The target is a putative CDGSH iron sulfur domain-containing protein from Deuterostomia.

Target sequence: MKICGSGKVNHKIDKHEAKVVTKIDIEDLGDVTAFCRCWQSAKFPLCDGTHNKHNKDCGDNVGPLLMNRRTDTS

Starting antibody Fv, with heavy (H:) and light (L:) chains each numbered sequentially: VH: EVQLVESGGGLVQPGGSLRLSCAASGFTSKFNFSHWVRQAPGKGLEWVASIFLYRGETSYADSVKGRFTISADTSKNTAYLQMNSLRAEDTAVYYCARSDLILLSDFVTDYFQYWGQGTLVTVSS VL: DIQMTQSPSSLSASVGDRVTITCRASQSIYNRLAWYQQKPGKAPKLLIYSASNLQSGVPSRFSGSRSGTDFTLTISSLQPEDFATYYCQQNFSYTETFGQGTKVEIK

A model of the two together, with the target as the first chain:
């Protein structure tokens, strides 16, 4: 089944769970990272760039959530 | 300084089991991947398995699925490869590898920046 | 799985020669390719990441490029310490794969 237009958002991540919830403690984050919002990353919950293929294949505009820790070094 | 040290290699008969360890130092974040890569004598590199240390999600090469299990103890900063039902073709030097995550524009990637010295596994009758 | 076809399997060259090694992916992997150097008895060393980015501490005579699914590692002026086997590696999919390697021998 093709993903585009199927009506589902999550096609492959933890399909054995009733609901997929990812918990991340803020202390565990580095200064900059990117989180998946396309639900197709091979490195979920991290964004691995798969949204670019998804957008091209489906005519969509999904991007990651970027997380920055501001530093007082500038 | 980042260091990776493999251990647990040795001689084992076909059908046997071994457990490899990869002790890491210089890494403090479990928001990272640990990998195993092997190299048979006179042959090229073959990726074996990976684990996302933060969530424990794993991936395996088809050649080892169902026989090998990668795991980690983040409190000890150590990854493991449990190898069961060993075959002659599993004979190889086994390396562990890790990297810092690299943000490229709007996604992260993980290349094998750090490698251990390797540990030899010989499967022979 | 994505297959990486590396050529040549071996080559001999003289110090100072320009050396080119190619790697072809069986499907598009964008720029998700790395190059590694391995000397006998040693672990591999990362040279190039994301097709063309030089890893810290790697001499500038090494470079990488991409044209579609074809990737090239170039050594602009071969040095005696460049005797080694070179591998490409894709990390576009969750099943990562290496090319079969290219052994570079210095005459």
């Amino acid at each position: 089944m093709k993903i585009c237009g199927s009506g589902k958002v999550n096609h492959k991540i933890d399909k054995h769970e009733a609901k997929v919830v990812t918990k991340i403690d803020i202390e565990d984050l580095g200064d900059v990272t990117a989180f998946c919002r396309c639900w197709q990353s091979a490195k979920f919950p991290l964004c691995d760039g798969t949204h670019n293929k998804h957008n091209k294949d489906c005519g969509d505009n999904v991007g990651p959530l970027l997380m920055n820790r501001r530093t007082d070094t500038s | 300084e980042v260091q990776l040290v493999e251990s647990g290699g040795g001689l084992v008969q076909p059908g046997g089991s071994l457990r490899l360890s990869c002790a890491a130092s210089g890494f403090t974040s479990k928001f990272n991947f640990s990998h195993w890569v092997r190299q048979a004598p006179g042959k090229g590199l073959e990726w074996v398995a990976s684990i996302f240390l933060y969530r424990g999600e794993t991936s395996y090469a088809d050649s080892v699925k169902g026989r090998f299990t990668i795991s980690a103890d983040t409190s000890k900063n150590t990854a493991y490869l449990q190898m069961n039902s060993l075959r002659a073709e599993d004979t190889a030097v086994y390396y562990c590898a890790r990297s810092d995550l690299i943000l490229l524009s709007d996604f992260v990637t993980d290349y094998f920046q750090y490698w251990g010295q390797g540990t030899l596994v010989t499967v022979s009758s | 799985d994505i297959q990486m076809t590396q050529s040549p399997s071996s080559l001999s060259a003289s110090v100072g020669d320009r050396v080119t090694i190619t790697c072809r992916a069986s499907q598009s992997i964008y720029n998700r390719l790395a190059w590694y150097q391995q000397k006998p008895g040693k672990a591999p060393k990362l040279l190039i990441y994301s097709a063309s980015n030089l890893q810290s501490g790697v001499p500038s005579r090494f470079s990488g490029s991409r044209s579609g699914t074809d990737f090239t590692l170039t050594i602009s002026s071969l040095q005696p310490e460049d005797f080694a086997t070179y591998y490409c590696q894709q990390n576009f999919s969750y099943t990562e794969t290496f090319g079969q390697g290219t052994k570079v021998e210095i005459k």

All structures and outcomes here are computed, and none has been checked by experiment.

The first mutant, H:E57D + H:L103D + L:Y94R, shortens an acid in CDR-H2 and puts charges into CDR-H3 and CDR-L3. The starting design, for now the running best, cannot be placed reliably on the target, so the old residues have no known partners. Predicted binding is reduced. The mutant's position is uncertain too, leaving no contacts to explain the result.

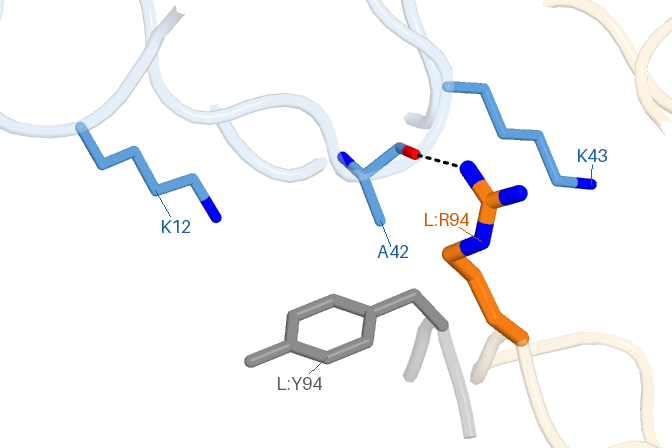
L:Y94R near target Lys12, Ala42 and Lys43, with the old side chain gray, the new one orange and target residues blue. In every panel, a dashed line is a polar contact in that particular model; some don't hold up in repeat predictions, and the text doesn't count them.

H:S29R + H:L103Y places a long cation in CDR-H1 and an aromatic ring in CDR-H3, again where no contacts are established. This pair is predicted to bind worse than the start. The larger side chains yield no settled interface, and the cause is unclear.

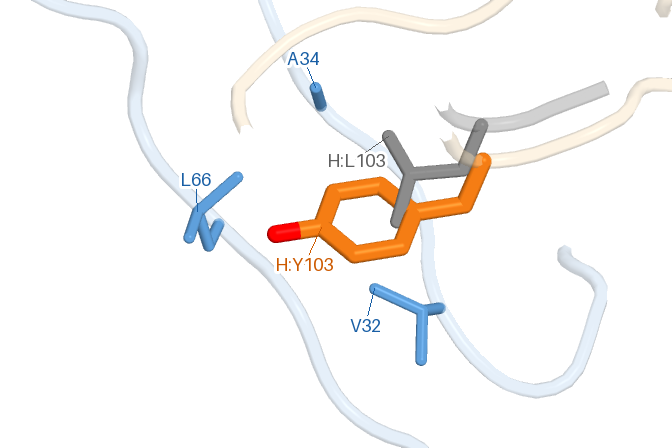
H:L103Y beside target Val32, Ala34 and Leu66.

In H:K30R + H:F31H + H:D106F, CDR-H1 keeps a positive charge and takes a more polar ring, while CDR-H3 exchanges an acid for a hydrophobic group. None of the old residues has an assignable partner. The replacements are predicted to weaken binding, and the model still offers no dependable arrangement to interpret.

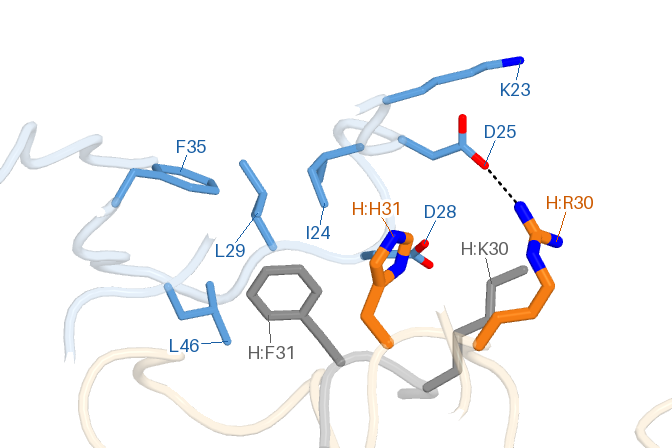
H:K30R and H:F31H with target residues including Ile24, Asp28, Leu29 and Leu46.

H:F107Y + H:V108Y puts adjacent tyrosines into CDR-H3, replacing hydrophobic residues whose contacts are likewise undefined. The mutant is predicted to improve binding and becomes the running best.

A defined interface now appears. H:Tyr107 lies against the target loop at Cys47, Asp48 and Gly49. H:Tyr108 rests on Ala34 and Leu46, hydrogen bonds to the backbone of Ala34, and makes a backbone-to-backbone hydrogen bond with Cys47. Tyrosine probably suits this spot because its ring covers nonpolar surface while its hydroxyl can reach exposed backbone. The two replacements share the credit.

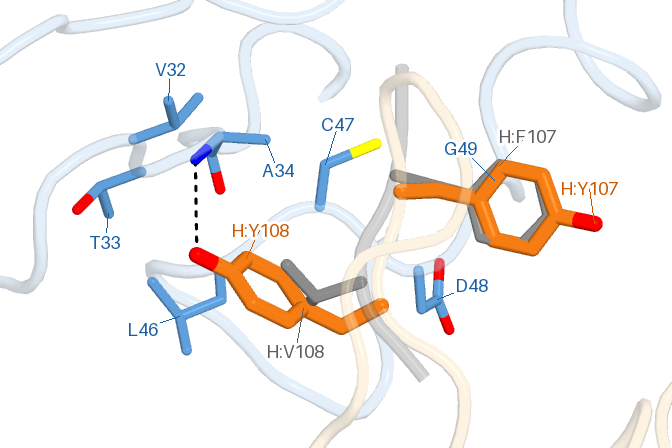
H:F107Y and H:V108Y with target Val32 to Ala34 and Leu46 to Gly49.

The next mutant is H:L101I + L:Y30T + L:R32F. H:Leu101 in CDR-H3 touches target Lys43. In CDR-L1, L:Tyr30 touches target Lys53, and L:Arg32 hydrogen bonds to the backbone of Asp48 while sitting near the like charge of Lys43. Predicted binding is sharply reduced, and the complex loses its definition. Phenylalanine removes the repulsion but has no side-chain donor, which may matter, as may the altered shapes at the other two positions.

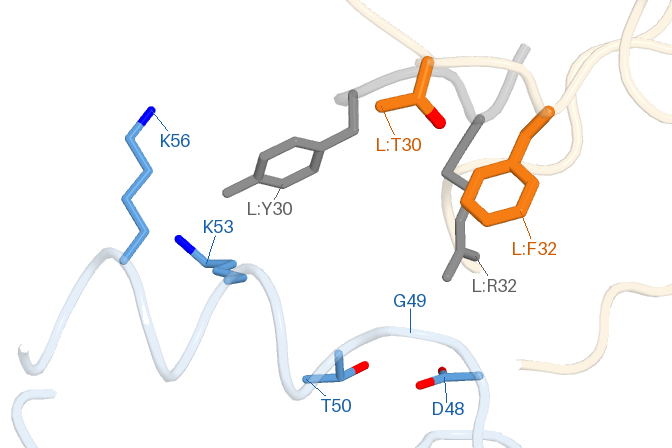
L:Y30T and L:R32F near target Asp48, Gly49, Thr50, Lys53 and Lys56.

H:F33I + H:F52V + H:Y108F replaces the CDR-H1 and CDR-H2 rings that lean on target Lys43, and strips the hydroxyl from the tyrosine bonded to Ala34. The mutant is inferior by the score and has no reliable placement. Smaller branched side chains may cover the lysine less well, and phenylalanine cannot make the hydroxyl's bond, but these effects cannot be separated.

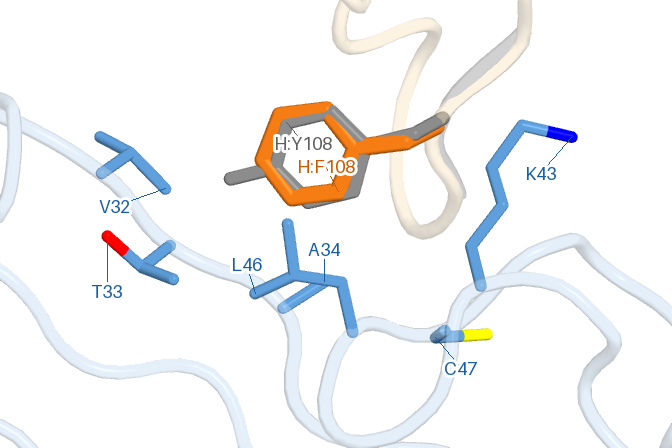
H:Y108F among target Val32, Ala34, Lys43, Leu46 and Cys47.

H:F31G + H:T109W removes the ring that contacts target Leu29 and Leu46, and enlarges a CDR-H3 residue that only grazes Lys43. The pair is predicted to impair binding severely, with no clear docking left. Glycine plausibly leaves the leucines uncovered and loosens CDR-H1, although the tryptophan may also contribute.

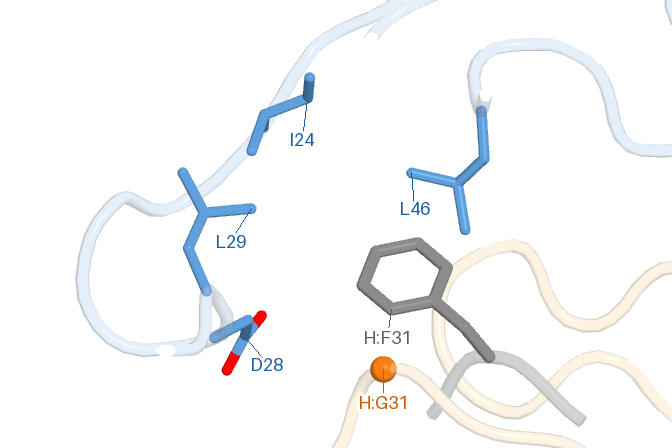
H:F31G facing target Ile24, Asp28, Leu29 and Leu46.

H:F33E + H:Y108R substitutes charges for the ring against target Lys43 and the ring against Ala34 and Leu46. This mutant is predicted to bind worse, and its orientation is unresolved. Glutamate could in principle pair with the lysine, but any such benefit apparently fails to offset the lost rings or the cost of putting arginine on nonpolar surface.

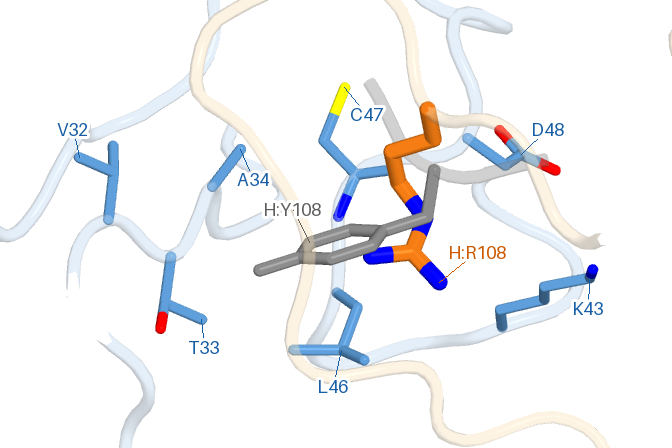
H:Y108R with target Ala34, Lys43, Leu46, Cys47 and Asp48.

Both replacements in H:F31W + H:F33D fall in CDR-H1, where H:Phe31 meets the target leucines and H:Phe33 meets Lys43. They are predicted to weaken binding, and no trustworthy interface remains. Tryptophan may be too large for its site, or a short acid may again be a poor substitute for a ring beside the lysine.

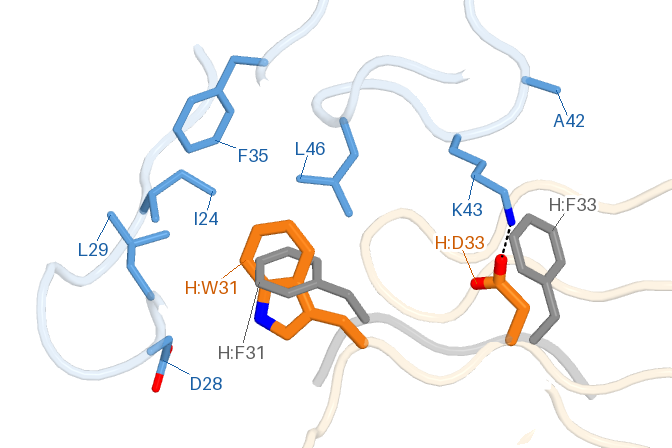
H:F31W and H:F33D near target Ile24, Leu29, Lys43 and Leu46.

H:T109Y + H:D110G + L:R32K alters three neighbors of target Lys43. H:Thr109 brushes it, H:Asp110 lies against it, and L:Arg32 sits nearby while bonding to the Asp48 backbone. Predicted binding is greatly reduced, and the antibody's position becomes uncertain. One possible reason is that the lysine loses a negative neighbor while keeping a positive one.

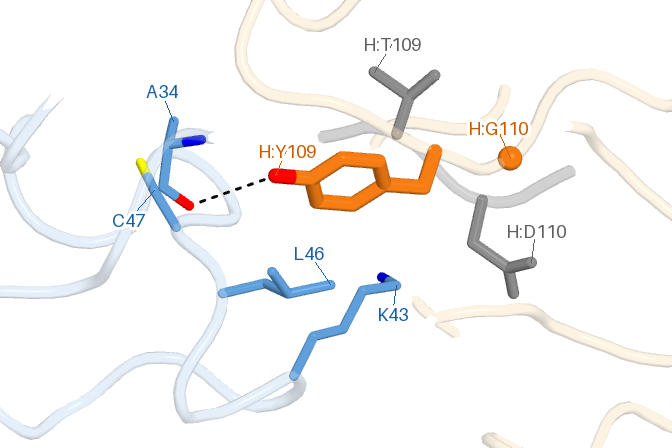
H:T109Y and H:D110G with target Ala34, Lys43, Leu46 and Cys47.

H:F33Y + H:F52Y adds a hydroxyl to each of the phenylalanines resting on target Lys43. The mutant is predicted to bind far better and takes over as the running best.

Both rings keep their contact. H:Tyr33 now hydrogen bonds to Lys43, and H:Tyr52 to its backbone. Elsewhere, L:Arg32 is no longer close to the lysine's charge, and H:Tyr54 loses a hydrogen bond to the backbone of target Lys23. Lysine has a long hydrocarbon stem between polar ends, so the gain probably comes from adding polar partners while preserving the cover over that stem.

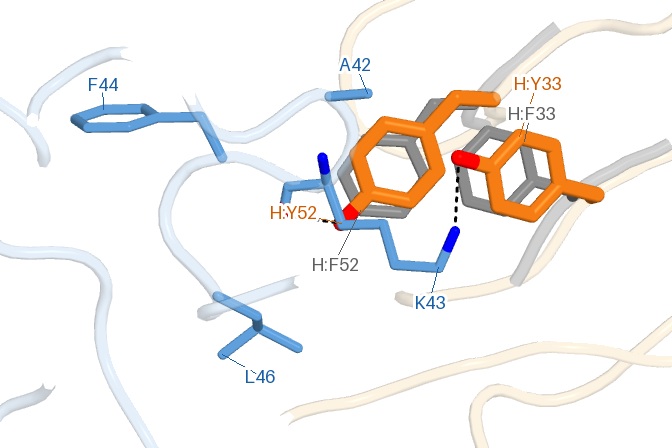
H:F33Y and H:F52Y around target Ala42, Lys43, Phe44 and Leu46.

H:Y108M + H:T109W puts a flexible chain in place of the tyrosine on target Ala34 and Leu46, and a large ring in place of the threonine at the edge of Lys43. It is inferior by the score.

H:Met108 touches Thr33, Ala34 and Leu46 and keeps the backbone link to Cys47, but the hydrogen bond to Ala34 is gone. H:Trp109 reaches Lys43 and Asp48, while H:Asp110 loses contact with Lys43. Contacts gained elsewhere, including a hydrogen bond from H:Asp106 to target His51, seem not to make up for these losses.

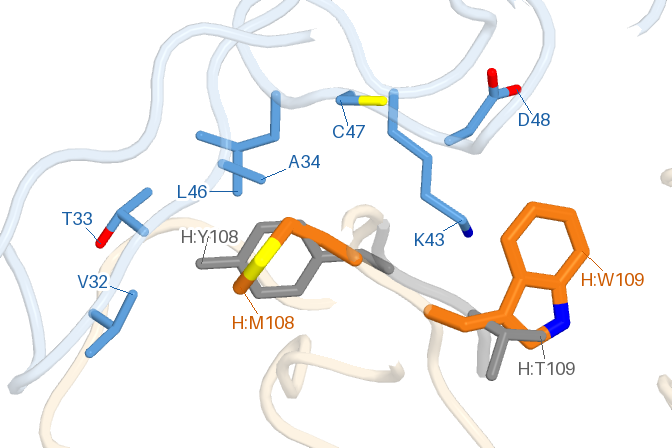
H:Y108M and H:T109W with target Thr33, Ala34, Lys43, Leu46 and Asp48.

H:E57M + H:Y108S + H:T109G shrinks the same two CDR-H3 residues and neutralizes a glutamate in marginal contact with target Ala42. The combination is predicted to impair binding greatly, and the model cannot settle on a complex. Serine retains a hydroxyl but probably lacks the reach and surface of tyrosine, and the adjacent glycine may make the loop more mobile.

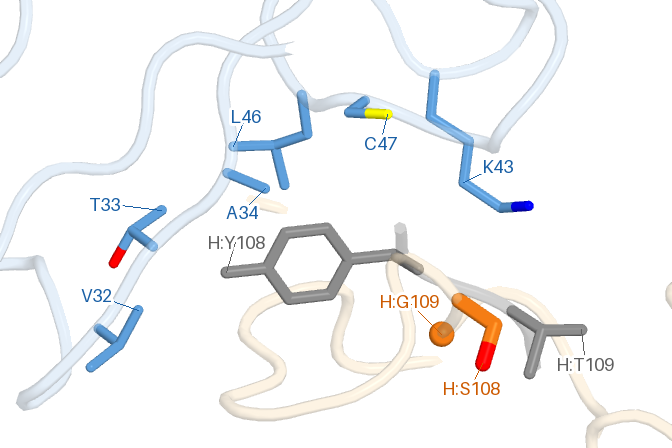
H:Y108S and H:T109G near target Val32, Ala34, Lys43, Leu46 and Cys47.

H:L101F + H:Q113N enlarges the leucine touching target Lys43 and shortens a CDR-H3 glutamine with no steady partner. Predicted binding is essentially unchanged, so the running best stays.

H:Phe101 spans Lys43 and Leu46, H:Tyr52 gains a hydrogen bond to the Phe44 backbone, and H:Tyr108 reaches Lys43. However, H:Phe31 loses Leu29 and H:Tyr33 loses its hydrogen bond to Lys43. These changes may roughly cancel, and H:Asn113 remains out of contact.

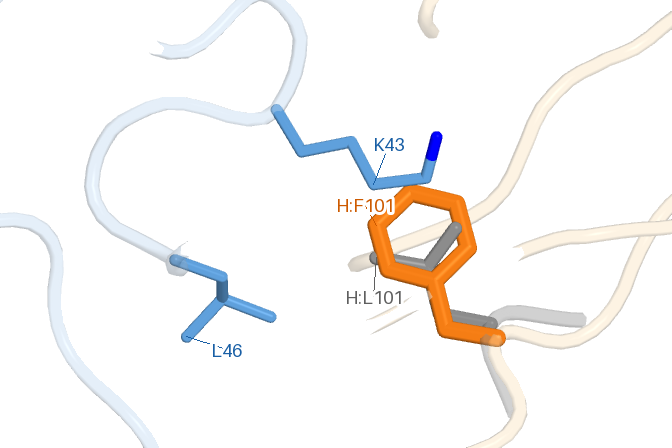
H:L101F beside target Lys43 and Leu46.

H:Y107R + H:Y108F replaces the tyrosine along target Cys47 to Gly49 and the one bonded to Ala34. The mutant is predicted to bind much worse, with no dependable interface. Although Asp48 is nearby, arginine may fit this loop less well than a flat ring, and position 108 again lacks its hydroxyl.

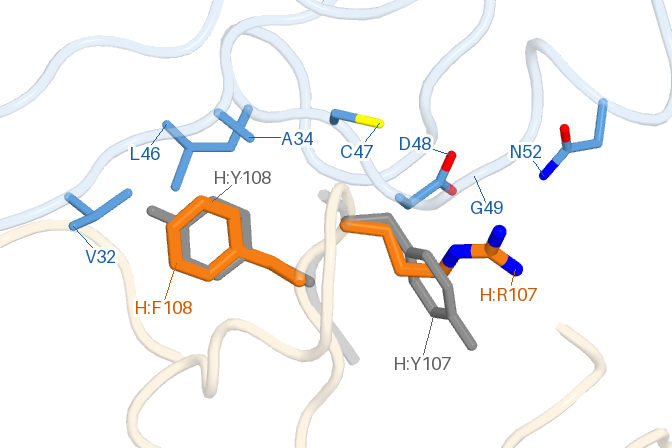
H:Y107R and H:Y108F with target Ala34, Leu46, Cys47, Asp48 and Gly49.

H:L101F + L:Y30D + L:N53R combines the same replacement beside target Lys43 with new charges in CDR-L1 and CDR-L2. Neither light-chain position has a steady target contact in the running best. This mutant is predicted to strengthen binding, and all three replacements are carried forward.

H:Phe101 again covers Lys43 and Leu46. The shifts at H:Tyr33, H:Tyr52 and H:Tyr108 recur, but H:Phe31 keeps Leu29. L:Asp30 and L:Arg53 make no lasting contact, so any effect they have is presumably indirect. Since H:L101F brought no net gain alongside H:Q113N, it cannot be given the credit alone.

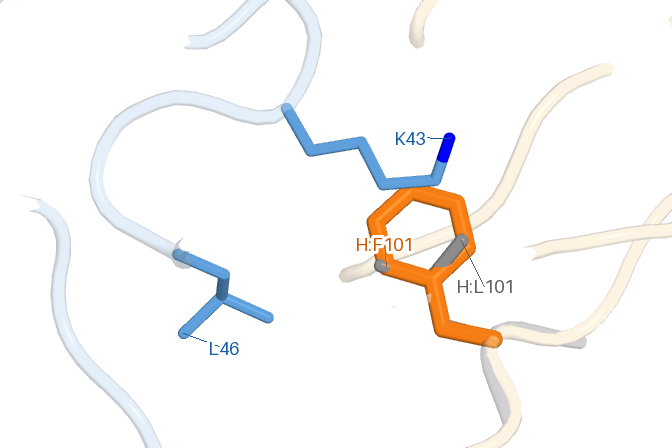
H:L101F with target Lys43 and Leu46.

H:S34A + H:Y108H changes a CDR-H1 serine with no steady contact and a tyrosine that now hydrogen bonds to the backbones of target Val32 and Ala34 while touching Ala34, Lys43 and Leu46. Predicted binding is reduced.

H:His108 preserves the bonds to Ala34 and Cys47 and touches Thr33, but reaches neither Val32 nor Lys43. H:Ala34 stays out of contact, and H:Phe31 picks up target Ile24. The smaller ring seems to do only part of tyrosine's job, though an indirect effect of the alanine is possible.

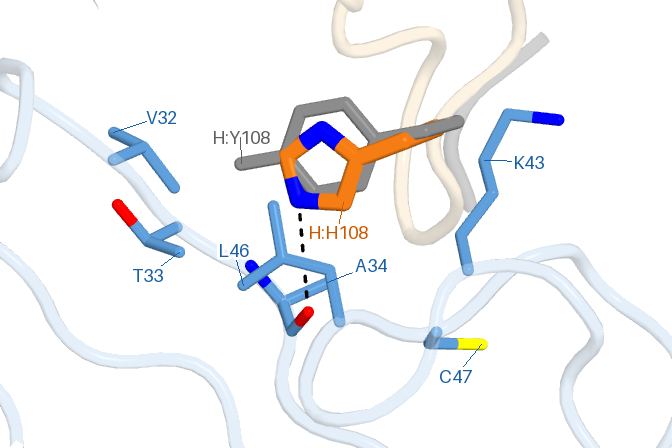
H:Y108H among target Val32, Thr33, Ala34, Lys43, Leu46 and Cys47.

H:Y33I + H:E57G + L:R32T replaces a ring on target Lys43, the glutamate skimming Ala42, and the arginine bonded to the Asp48 backbone. The mutant is far inferior by the score, and its placement becomes unreliable. Less cover for the lysine and a side chain too short to reach Asp48 are both plausible causes.

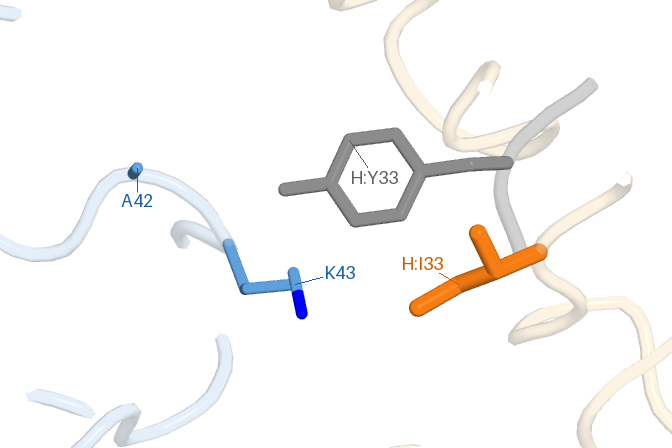
H:Y33I next to target Ala42 and Lys43.

The best design overall is therefore H:F33Y + H:F52Y + H:L101F + H:F107Y + H:V108Y + L:Y30D + L:N53R. It is predicted to bind far better than the start, through a confidently modelled interface.

Final sequence: VH: EVQLVESGGGLVQPGGSLRLSCAASGFTSKFNYSHWVRQAPGKGLEWVASIYLYRGETSYADSVKGRFTISADTSKNTAYLQMNSLRAEDTAVYYCARSDFILLSDYYTDYFQYWGQGTLVTVSS VL: DIQMTQSPSSLSASVGDRVTITCRASQSIDNRLAWYQQKPGKAPKLLIYSASRLQSGVPSRFSGSRSGTDFTLTISSLQPEDFATYYCQQNFSYTETFGQGTKVEIK

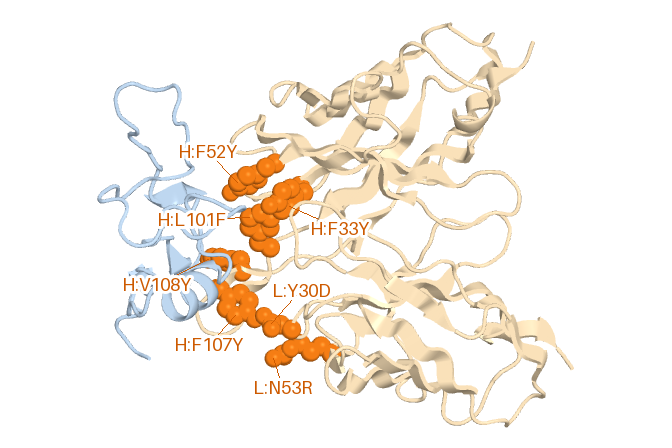
The final complex, with the target pale blue, the binder pale orange and side chains that differ from the start as orange spheres.

The predictions favor a binder that surrounds the target loop from Lys43 to Gly49, mainly with heavy-chain aromatics. Lys43 is covered by H:Tyr33, H:Tyr52, H:Phe101 and H:Tyr108, and forms a salt bridge with H:Asp110. Tyrosine is the preferred residue at H:108, where it lies on Ala34 and Leu46 and bonds to the backbone of the Val32 to Ala34 strand. H:Tyr52 similarly bonds to the Lys43 and Phe44 backbones, while H:Tyr107 lines Cys47 to Gly49.

Around this core, the model favors hydrophobic side chains on nonpolar patches, with H:Phe31 on target Leu29, Pro45 and Leu46, and H:Leu103 on Val32. H:Tyr54 covers Pro45 and bonds to the Lys23 backbone. Long basic side chains serve the rim: H:Lys30 pairs with Asp28, H:Arg55 pairs with Asp14, and L:Arg32 bonds to the Asp48 backbone.

The predictions disfavor acids or branched aliphatic residues at H:33, every tested substitute for H:Tyr108, and changes to H:Phe31, H:Thr109 or L:Arg32. Because each was tested together with other replacements, these cautions apply most firmly to the combinations tried.